The target is a bacterial thioredoxin-dependent peroxiredoxin.

Target sequence: MTLVGQPLPTFALQDDQGRTVTSGDLKGRWTVLYAYPKDSTPGCTTEACDFRDAWSRLETLGATVYGISRDSLKSHQNFIAKQNLPFRLLSDPEATLLKALGAYGPKLLYGKQVEGVIRSTYLIDPQGLIRHTWPKVSVKGHVQEVIEWLLKNK

Starting nanobody, numbered sequentially along the chain: QVQLVESGGALVQPGGSLRLSCAASGFTFSSAMSSWYRQAPGKEREWVAAIFYVNGDTSYEDSVKGRFTISRDDARNTVYLQMNSLKPEDTAVYYCARPRSPYTYRYYYWGQGTQVTVSS

This is the structural model for those sequences.
Amino acid sequence: MTLVGQPLPTFALQDDQGRTVTSGDLKGRWTVLYAYPKDSTPGCTTEACDFRDAWSRLETLGATVYGISRDSLKSHQNFIAKQNLPFRLLSDPEATLLKALGAYGPKLLYGKQVEGVIRSTYLIDPQGLIRHTWPKVSVKGHVQEVIEWLLKNK
Amino acid sequence: QVQLVESGGALVQPGGSLRLSCAASGFTFSSAMSSWYRQAPGKEREWVAAIFYVNGDTSYEDSVKGRFTISRDDARNTVYLQMNSLKPEDTAVYYCARPRSPYTYRYYYWGQGTQVTVSS
């Protein structure tokens, strides 16, 4: 299913500070929304740190970052503090937005099929429309791909 | 205008305890969190502990977990670091930090630091 050209699904979720963030709050800037399986795991830490290290370049391109997972506010707070993340993390414990994005479903974990969050990334323009997606992300080189897309297409 | 002032650093013996304070003034917005960092001689500054104001949740670097406790006194606009079971490797200048903005954790205000020395 392609989401490109469609509005970001309507949502209201808490961030790591307990503030309600809505789909409407993202308007006015480009947003990199990246979905990841779980706080403080190796791949998710690398991905978050790669976005952190690219923060300056993303800001220059007019973009901000939100991460989203099913983790609690407390888990997000610990992850942010330990990794010095400059951006906010959304908590989607029921996977409502994650499912609407196609970022939750069957995946292989150690050779077995399970249900879970699928690592993915969504670029949302200032009008709230999805302009590009990475529906299944491999962490190595991914943040550079996001930057290159923004440089070429925004 | 914005100031963070650490105090309470001292020379202590291994196994001892110390409480650091960080008094804040001049802020025009509610902070999202406060943090403690430390810098040992010849090393980069490292994160030690954080407290998030929305729910009072705390987080600690692994080597201090169970020995250090971060807390706050909102009436005095002060954050504390209670350090127990101190070890020589805890010797460092301790800094408190708070975000400069309610919207991002990118930039921090820093205090001048307070020296903690743990030796026989």

All structures here, and all judgments of whether a mutation helped, hurt or preserved binding, were computed rather than measured.

## Thr104 to Glu

Changing Thr104 to Glu in the nanobody's CDR3 gave a poorer predicted binder. The threonine had hydrogen-bonded to the backbone of Pro86, in a target loop, and the mutant could not be placed on the target with confidence. A longer, charged side chain probably could not reproduce that close approach to the main chain.

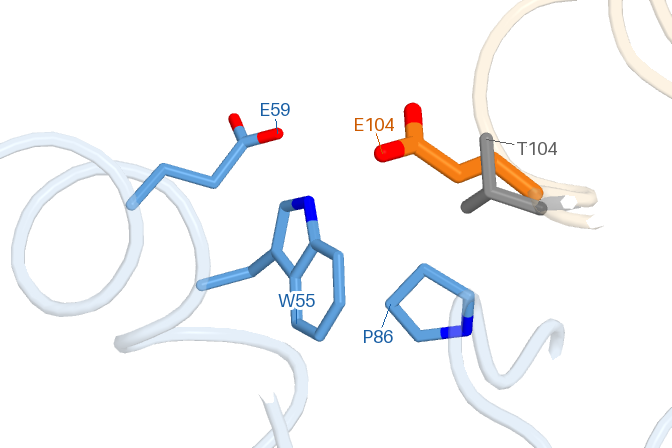
Thr104 to Glu, laid onto the parent's pose near target Trp55, Glu59 and Pro86, with the old side chain gray, the new one orange and target residues blue. Here and below, any dashes link polar atoms that lie close in one sampled model; the text goes by what most predictions agree on, which may be fewer bonds.

## Thr104 to Ser, Arg106 to Lys

With Thr104 to Ser and Arg106 to Lys together in CDR3, computed binding went down. In the parent, Thr104 bonded to the target backbone, while Arg106 lay against target Trp55 and Pro86 and hydrogen-bonded to Ser56. The mutations preserved the hydroxyl and the positive charge, yet no reliable pose emerged, and the loss could not be assigned to either alone.

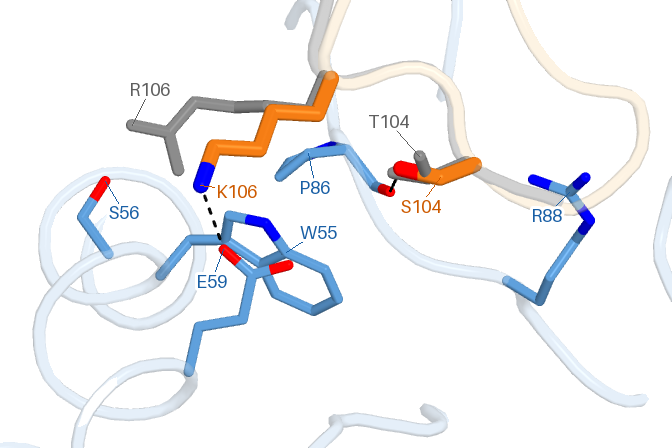
Thr104 to Ser and Arg106 to Lys, with target Trp55, Ser56, Glu59, Pro86 and Arg88.

## Arg106 to Ala

Arg106 to Ala produced a large predicted gain. Alanine gave up the contacts with target Ser56 and Pro86 but still touched Trp55, on a target helix. Arginine may have cost more in crowding or desolvation than its contacts repaid, whereas a methyl group could meet the indole cheaply. This mutant became the parent.

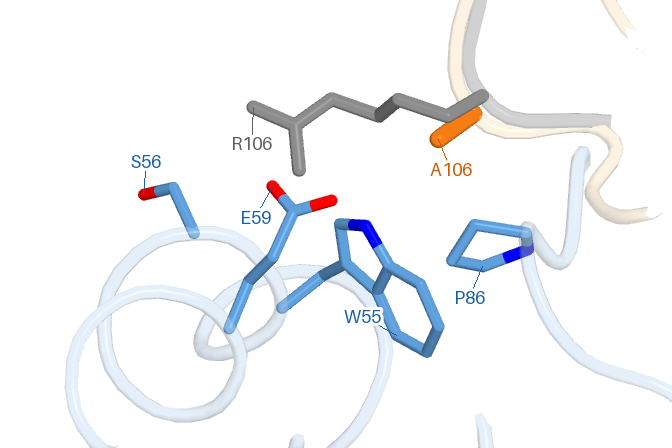
Arg106 to Ala beside target Trp55, Ser56, Glu59 and Pro86.

## Asn55 to Gln

In CDR2, Asn55 to Gln made the modelled interface deteriorate sharply. The asparagine had hydrogen-bonded to Gln77 on a target helix, and the glutamine rested against target Leu73 instead. Since the amide was the same, the likely problem was reach, with the extra methylene carrying it past its partner.

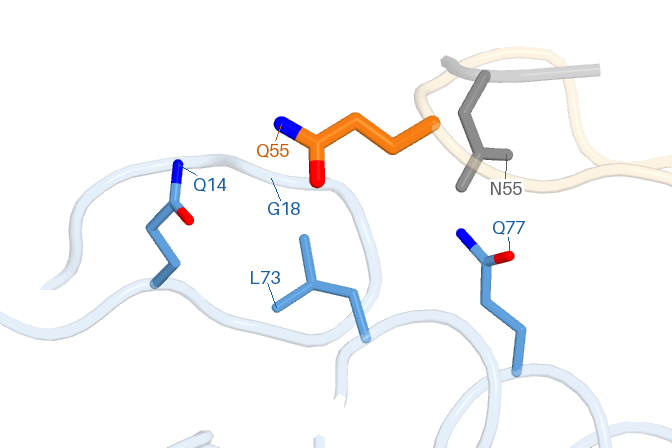
Asn55 to Gln, shown with target Gln14, Gly18, Leu73 and Gln77.

## Ala32 to Gly, Val54 to Thr

Combining Ala32 to Gly in CDR1 with Val54 to Thr in CDR2 gave a much poorer predicted binder. Both original side chains had leaned on Gln17 in a target loop, and the mutant had no convincing placement. Removing one methyl and exchanging another for a hydroxyl plausibly eroded the nonpolar surface around that glutamine, though the pair did not reveal each mutation's share.

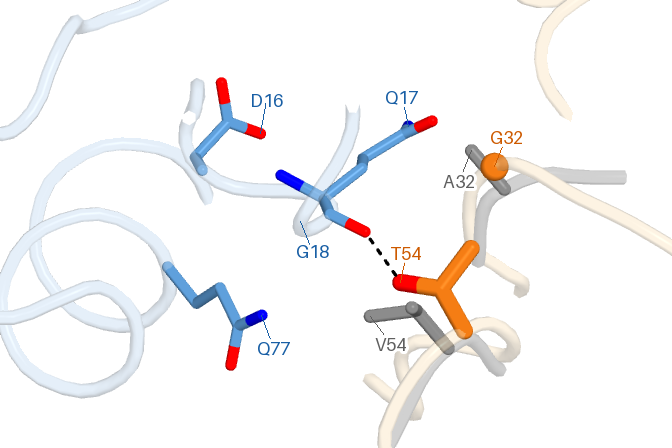
Ala32 to Gly and Val54 to Thr near target Asp16, Gln17, Gly18 and Gln77.

## Thr104 to Asn

Thr104 to Asn was predicted to weaken binding greatly. The parent's hydrogen bond to the backbone of target Pro86 gave way to a complex too uncertain to interpret. Asparagine can also donate hydrogen bonds, so polarity alone seemed insufficient. Together with the glutamate and serine mutants, this suggested a need for threonine's particular shape, a hydroxyl held on a short, branched side chain.

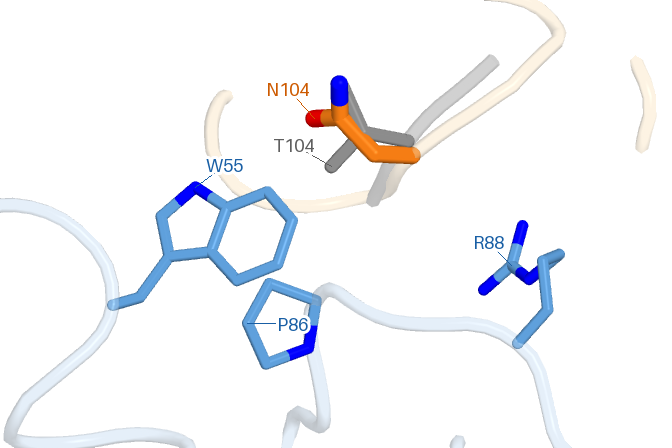
Thr104 to Asn with target Trp55, Pro86 and Arg88.

## Val54 to Leu, Tyr103 to Glu

Val54 to Leu in CDR2, paired with Tyr103 to Glu in CDR3, left computed binding essentially unchanged. Leucine kept valine's contact with target Gln17 and extended to Gly18. Glutamate formed a salt bridge with Arg88, on a target strand that the tyrosine had only grazed. The added contacts brought no net benefit, perhaps because a surface salt bridge often barely repays its desolvation. Neither mutation was carried forward.

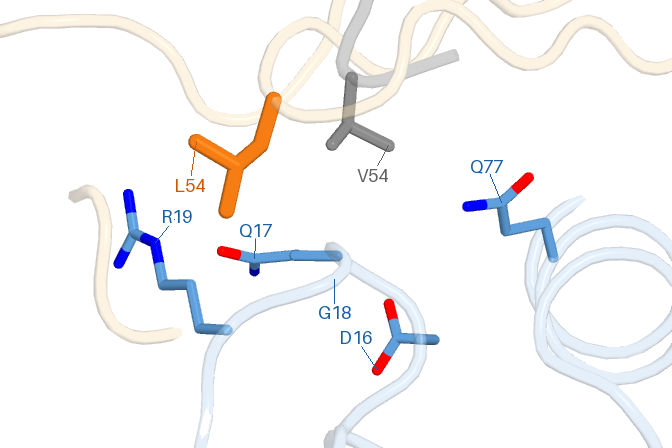
Val54 to Leu among target Asp16, Gln17, Gly18, Arg19 and Gln77.

## Tyr53 to Ile

The CDR2 mutation Tyr53 to Ile brought a predicted loss. Neither residue made a persistent contact with the target, so the contacts did not explain the result. The tyrosine may have helped shape the loop that presented its neighbours.

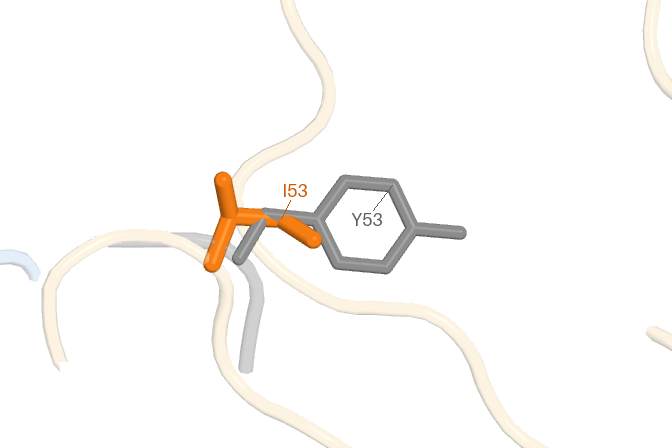
Tyr53 to Ile, with no target residue near enough to be drawn.

## Phe52 to Trp

On changing Phe52 to Trp in CDR2, the modelled interface improved. Phenylalanine had covered Gln77 and Ala81 on the target helix, while tryptophan lay against Gln77 and Ile80. Elsewhere, the nanobody's Pro102 gained a backbone hydrogen bond to target Gln17. The broader ring probably fitted the hydrophobic surface at Ile80 better, and may have slightly reseated CDR3. Trp52 joined Ala106 in the parent.

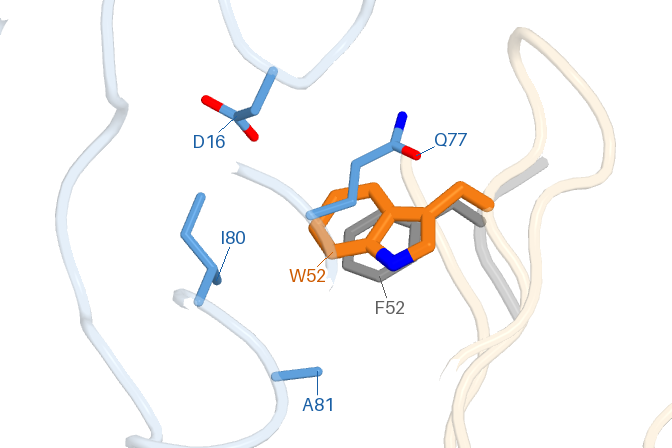
Phe52 to Trp beside target Asp16, Gln77, Ile80 and Ala81.

## Trp52 to Thr, Ala106 to His

The double mutation Trp52 to Thr and Ala106 to His caused a large predicted loss. In the parent, Trp52 met target Gln77 and Ile80, and Ala106 met target Trp55, but the mutant found no dependable binding position. Threonine may have left a gap over the helix while histidine crowded the other site. Either or both could have been responsible.

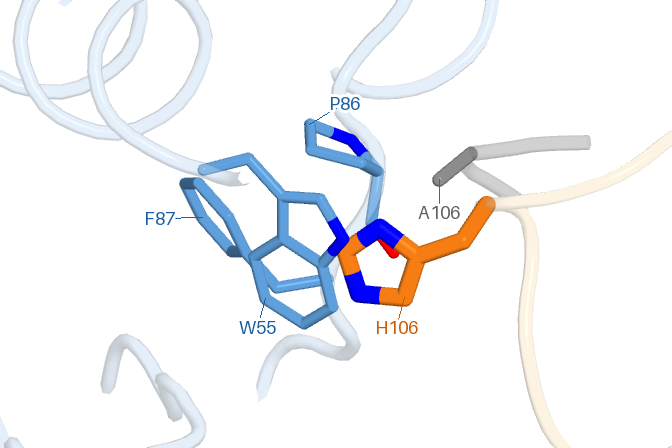
Ala106 to His, laid onto the parent's pose, with target Trp55, Pro86 and Phe87.

## Pro102 to Leu, Tyr105 to Leu

With Pro102 to Leu and Tyr105 to Leu in CDR3, computed binding went down steeply. Tyr105 had hydrogen-bonded to target Asp16 and Gln17 and nestled among those residues, Ile80, Pro86 and Arg88. Leu105 retained only the main-chain hydrogen bond with Pro86 and the packing against Pro86 and Arg88.

Leu102 lost proline's backbone bond to target Gln17 and merely brushed the surface, and the nanobody's Tyr107 lost its packing against target Glu59. Removing Tyr105's ring and hydroxyl was a likely cause, but releasing proline's restraint on the loop could also have mattered.

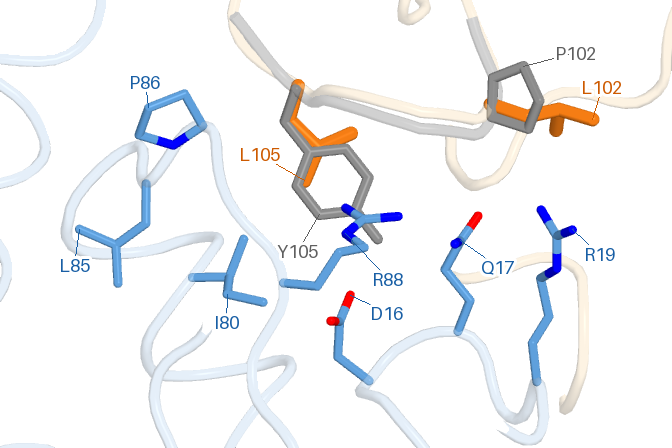
Pro102 to Leu and Tyr105 to Leu, with target residues including Asp16, Gln17, Ile80, Pro86 and Arg88.

## Ala32 to Gly

Made alone, Ala32 to Gly was predicted to weaken binding. Without its methyl, the residue scarcely reached target Gln17. The nanobody's Val54 picked up a contact with target Gly18, but its Asn55 lost the hydrogen bond to target Gln77. This small CDR1 side chain therefore seemed to help seat CDR2 as well as making its own contact.

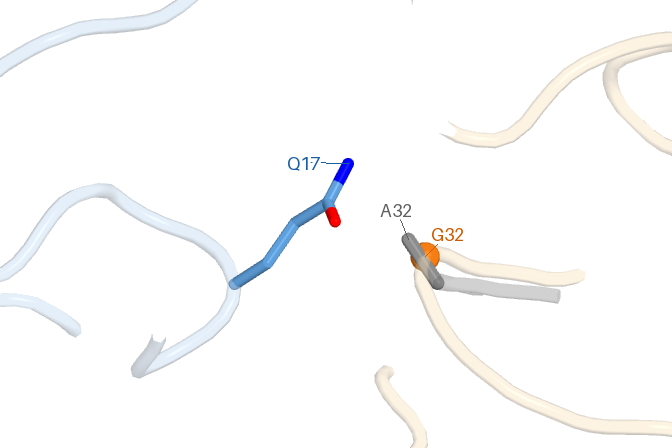
Ala32 to Gly next to target Gln17.

## Ser59 to Val

Ser59 to Val in CDR2 made no appreciable difference to predicted binding. Serine had both touched and hydrogen-bonded to Asn78 on the target helix. Valine lost the bond but spread across target Asn78, Ala81 and Lys82, so wider packing apparently offset the missing polar interaction. The parent kept its serine.

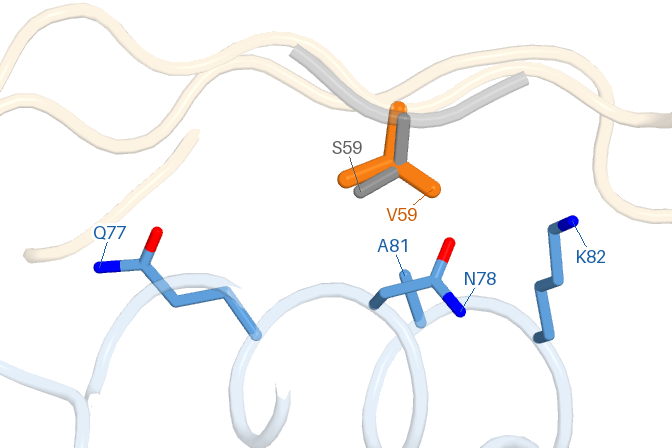
Ser59 to Val with target Gln77, Asn78, Ala81 and Lys82.

## Trp52 to Gln

The Trp52 to Gln mutant was a far poorer predicted binder. With the indole gone from target Gln77 and Ile80, the complex could no longer be modelled with confidence. This single mutation isolated the importance of position 52, where a flexible polar chain presumably could not replace a broad aromatic face.

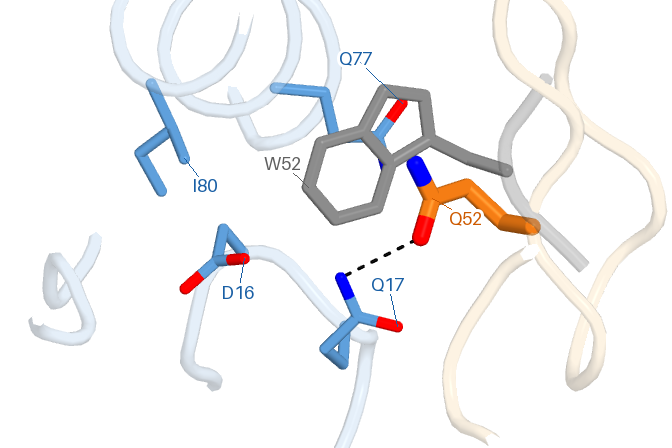
Trp52 to Gln near target Asp16, Gln17, Gln77 and Ile80.

## Ala106 to Gln

After Ala106 to Gln, the modelled interface deteriorated. Glutamine kept the contact with target Trp55 and added Pro86, but there were losses elsewhere. The nanobody's Asn55 and Tyr107 lost their hydrogen bonds to target Gln77 and Glu59, respectively, and its Tyr105 no longer pressed against target Asp16. As with arginine, a longer residue here touched more and fared worse, possibly because its bulk shifted the rest of the binding surface.

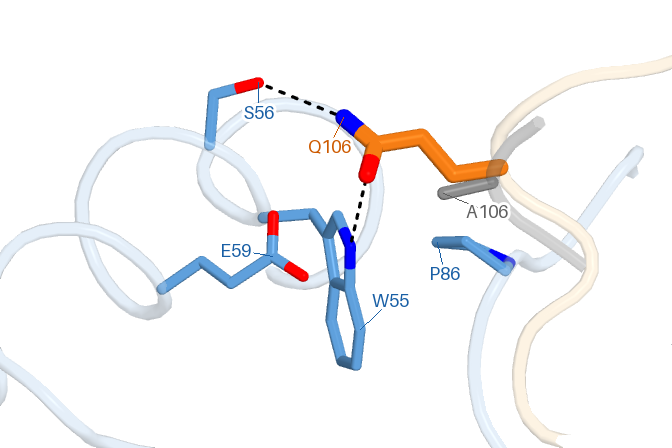
Ala106 to Gln beside target Trp55, Ser56, Glu59 and Pro86.

## Asp57 to Gln, Ser59 to Asn

Together, Asp57 to Gln and Ser59 to Asn in CDR2 were predicted to strengthen binding. Aspartate had simply rested against target Lys74, and glutamine kept that contact while adding a hydrogen bond to the lysine's backbone. Asn59 preserved serine's bond and packing with target Asn78 and also reached Ala81, gaining some of valine's coverage without sacrificing the polar interaction. Neutral amides with more reach seemed to suit this helix, although neither was tested alone. Both were kept.

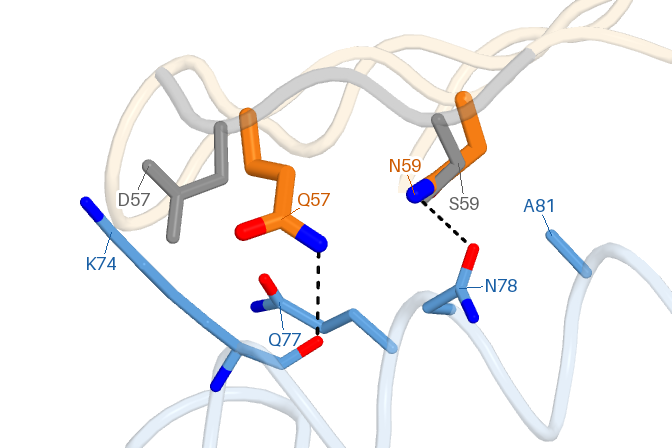
Asp57 to Gln and Ser59 to Asn along target Lys74, Gln77, Asn78 and Ala81.

## The final design and the target's preferences

The best design of the series carried Phe52 to Trp, Asp57 to Gln, Ser59 to Asn and Arg106 to Ala. It was a far better predicted binder than the starting nanobody, and its interface was modelled with confidence.

Final sequence: QVQLVESGGALVQPGGSLRLSCAASGFTFSSAMSSWYRQAPGKEREWVAAIWYVNGQTNYEDSVKGRFTISRDDARNTVYLQMNSLKPEDTAVYYCARPRSPYTYAYYYWGQGTQVTVSS

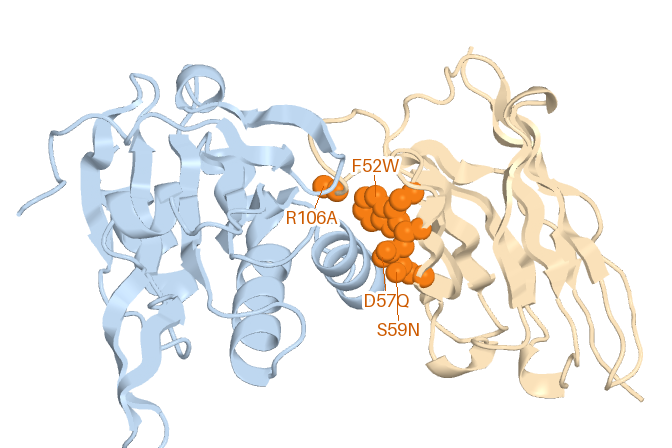
The whole final complex, with the target pale blue, the nanobody pale orange and the side chains that differ from the start as orange spheres.

Along the target helix from Lys74 to Lys82, the predictions favored a large aromatic at nanobody position 52, supported by amides of suitable length: asparagine at 55, and the glutamine and asparagine pair at 57 and 59. Framework Trp47 and Asp62 completed this patch, the latter through a salt bridge to target Lys82, but neither was varied.

At the target loops bearing Gln17 and Pro86, the favored nanobody had alanine at 32, a nonpolar residue at 54 and threonine at 104. Its Tyr105 spanned both loops and its Pro102 supplied a backbone hydrogen bond, though these two were only changed together. Facing target Trp55, the predictions preferred a small residue at 106, with the neighbouring Tyr107 engaging target Glu59.

The predictions argued against bulk at 106, a nonaromatic residue at 52, a longer amide at 55, glycine at 32, isoleucine at 53 and replacing Thr104. Extra contacts alone were a poor guide, and the favored side chains were those that fitted without costing hydrogen bonds elsewhere in the interface.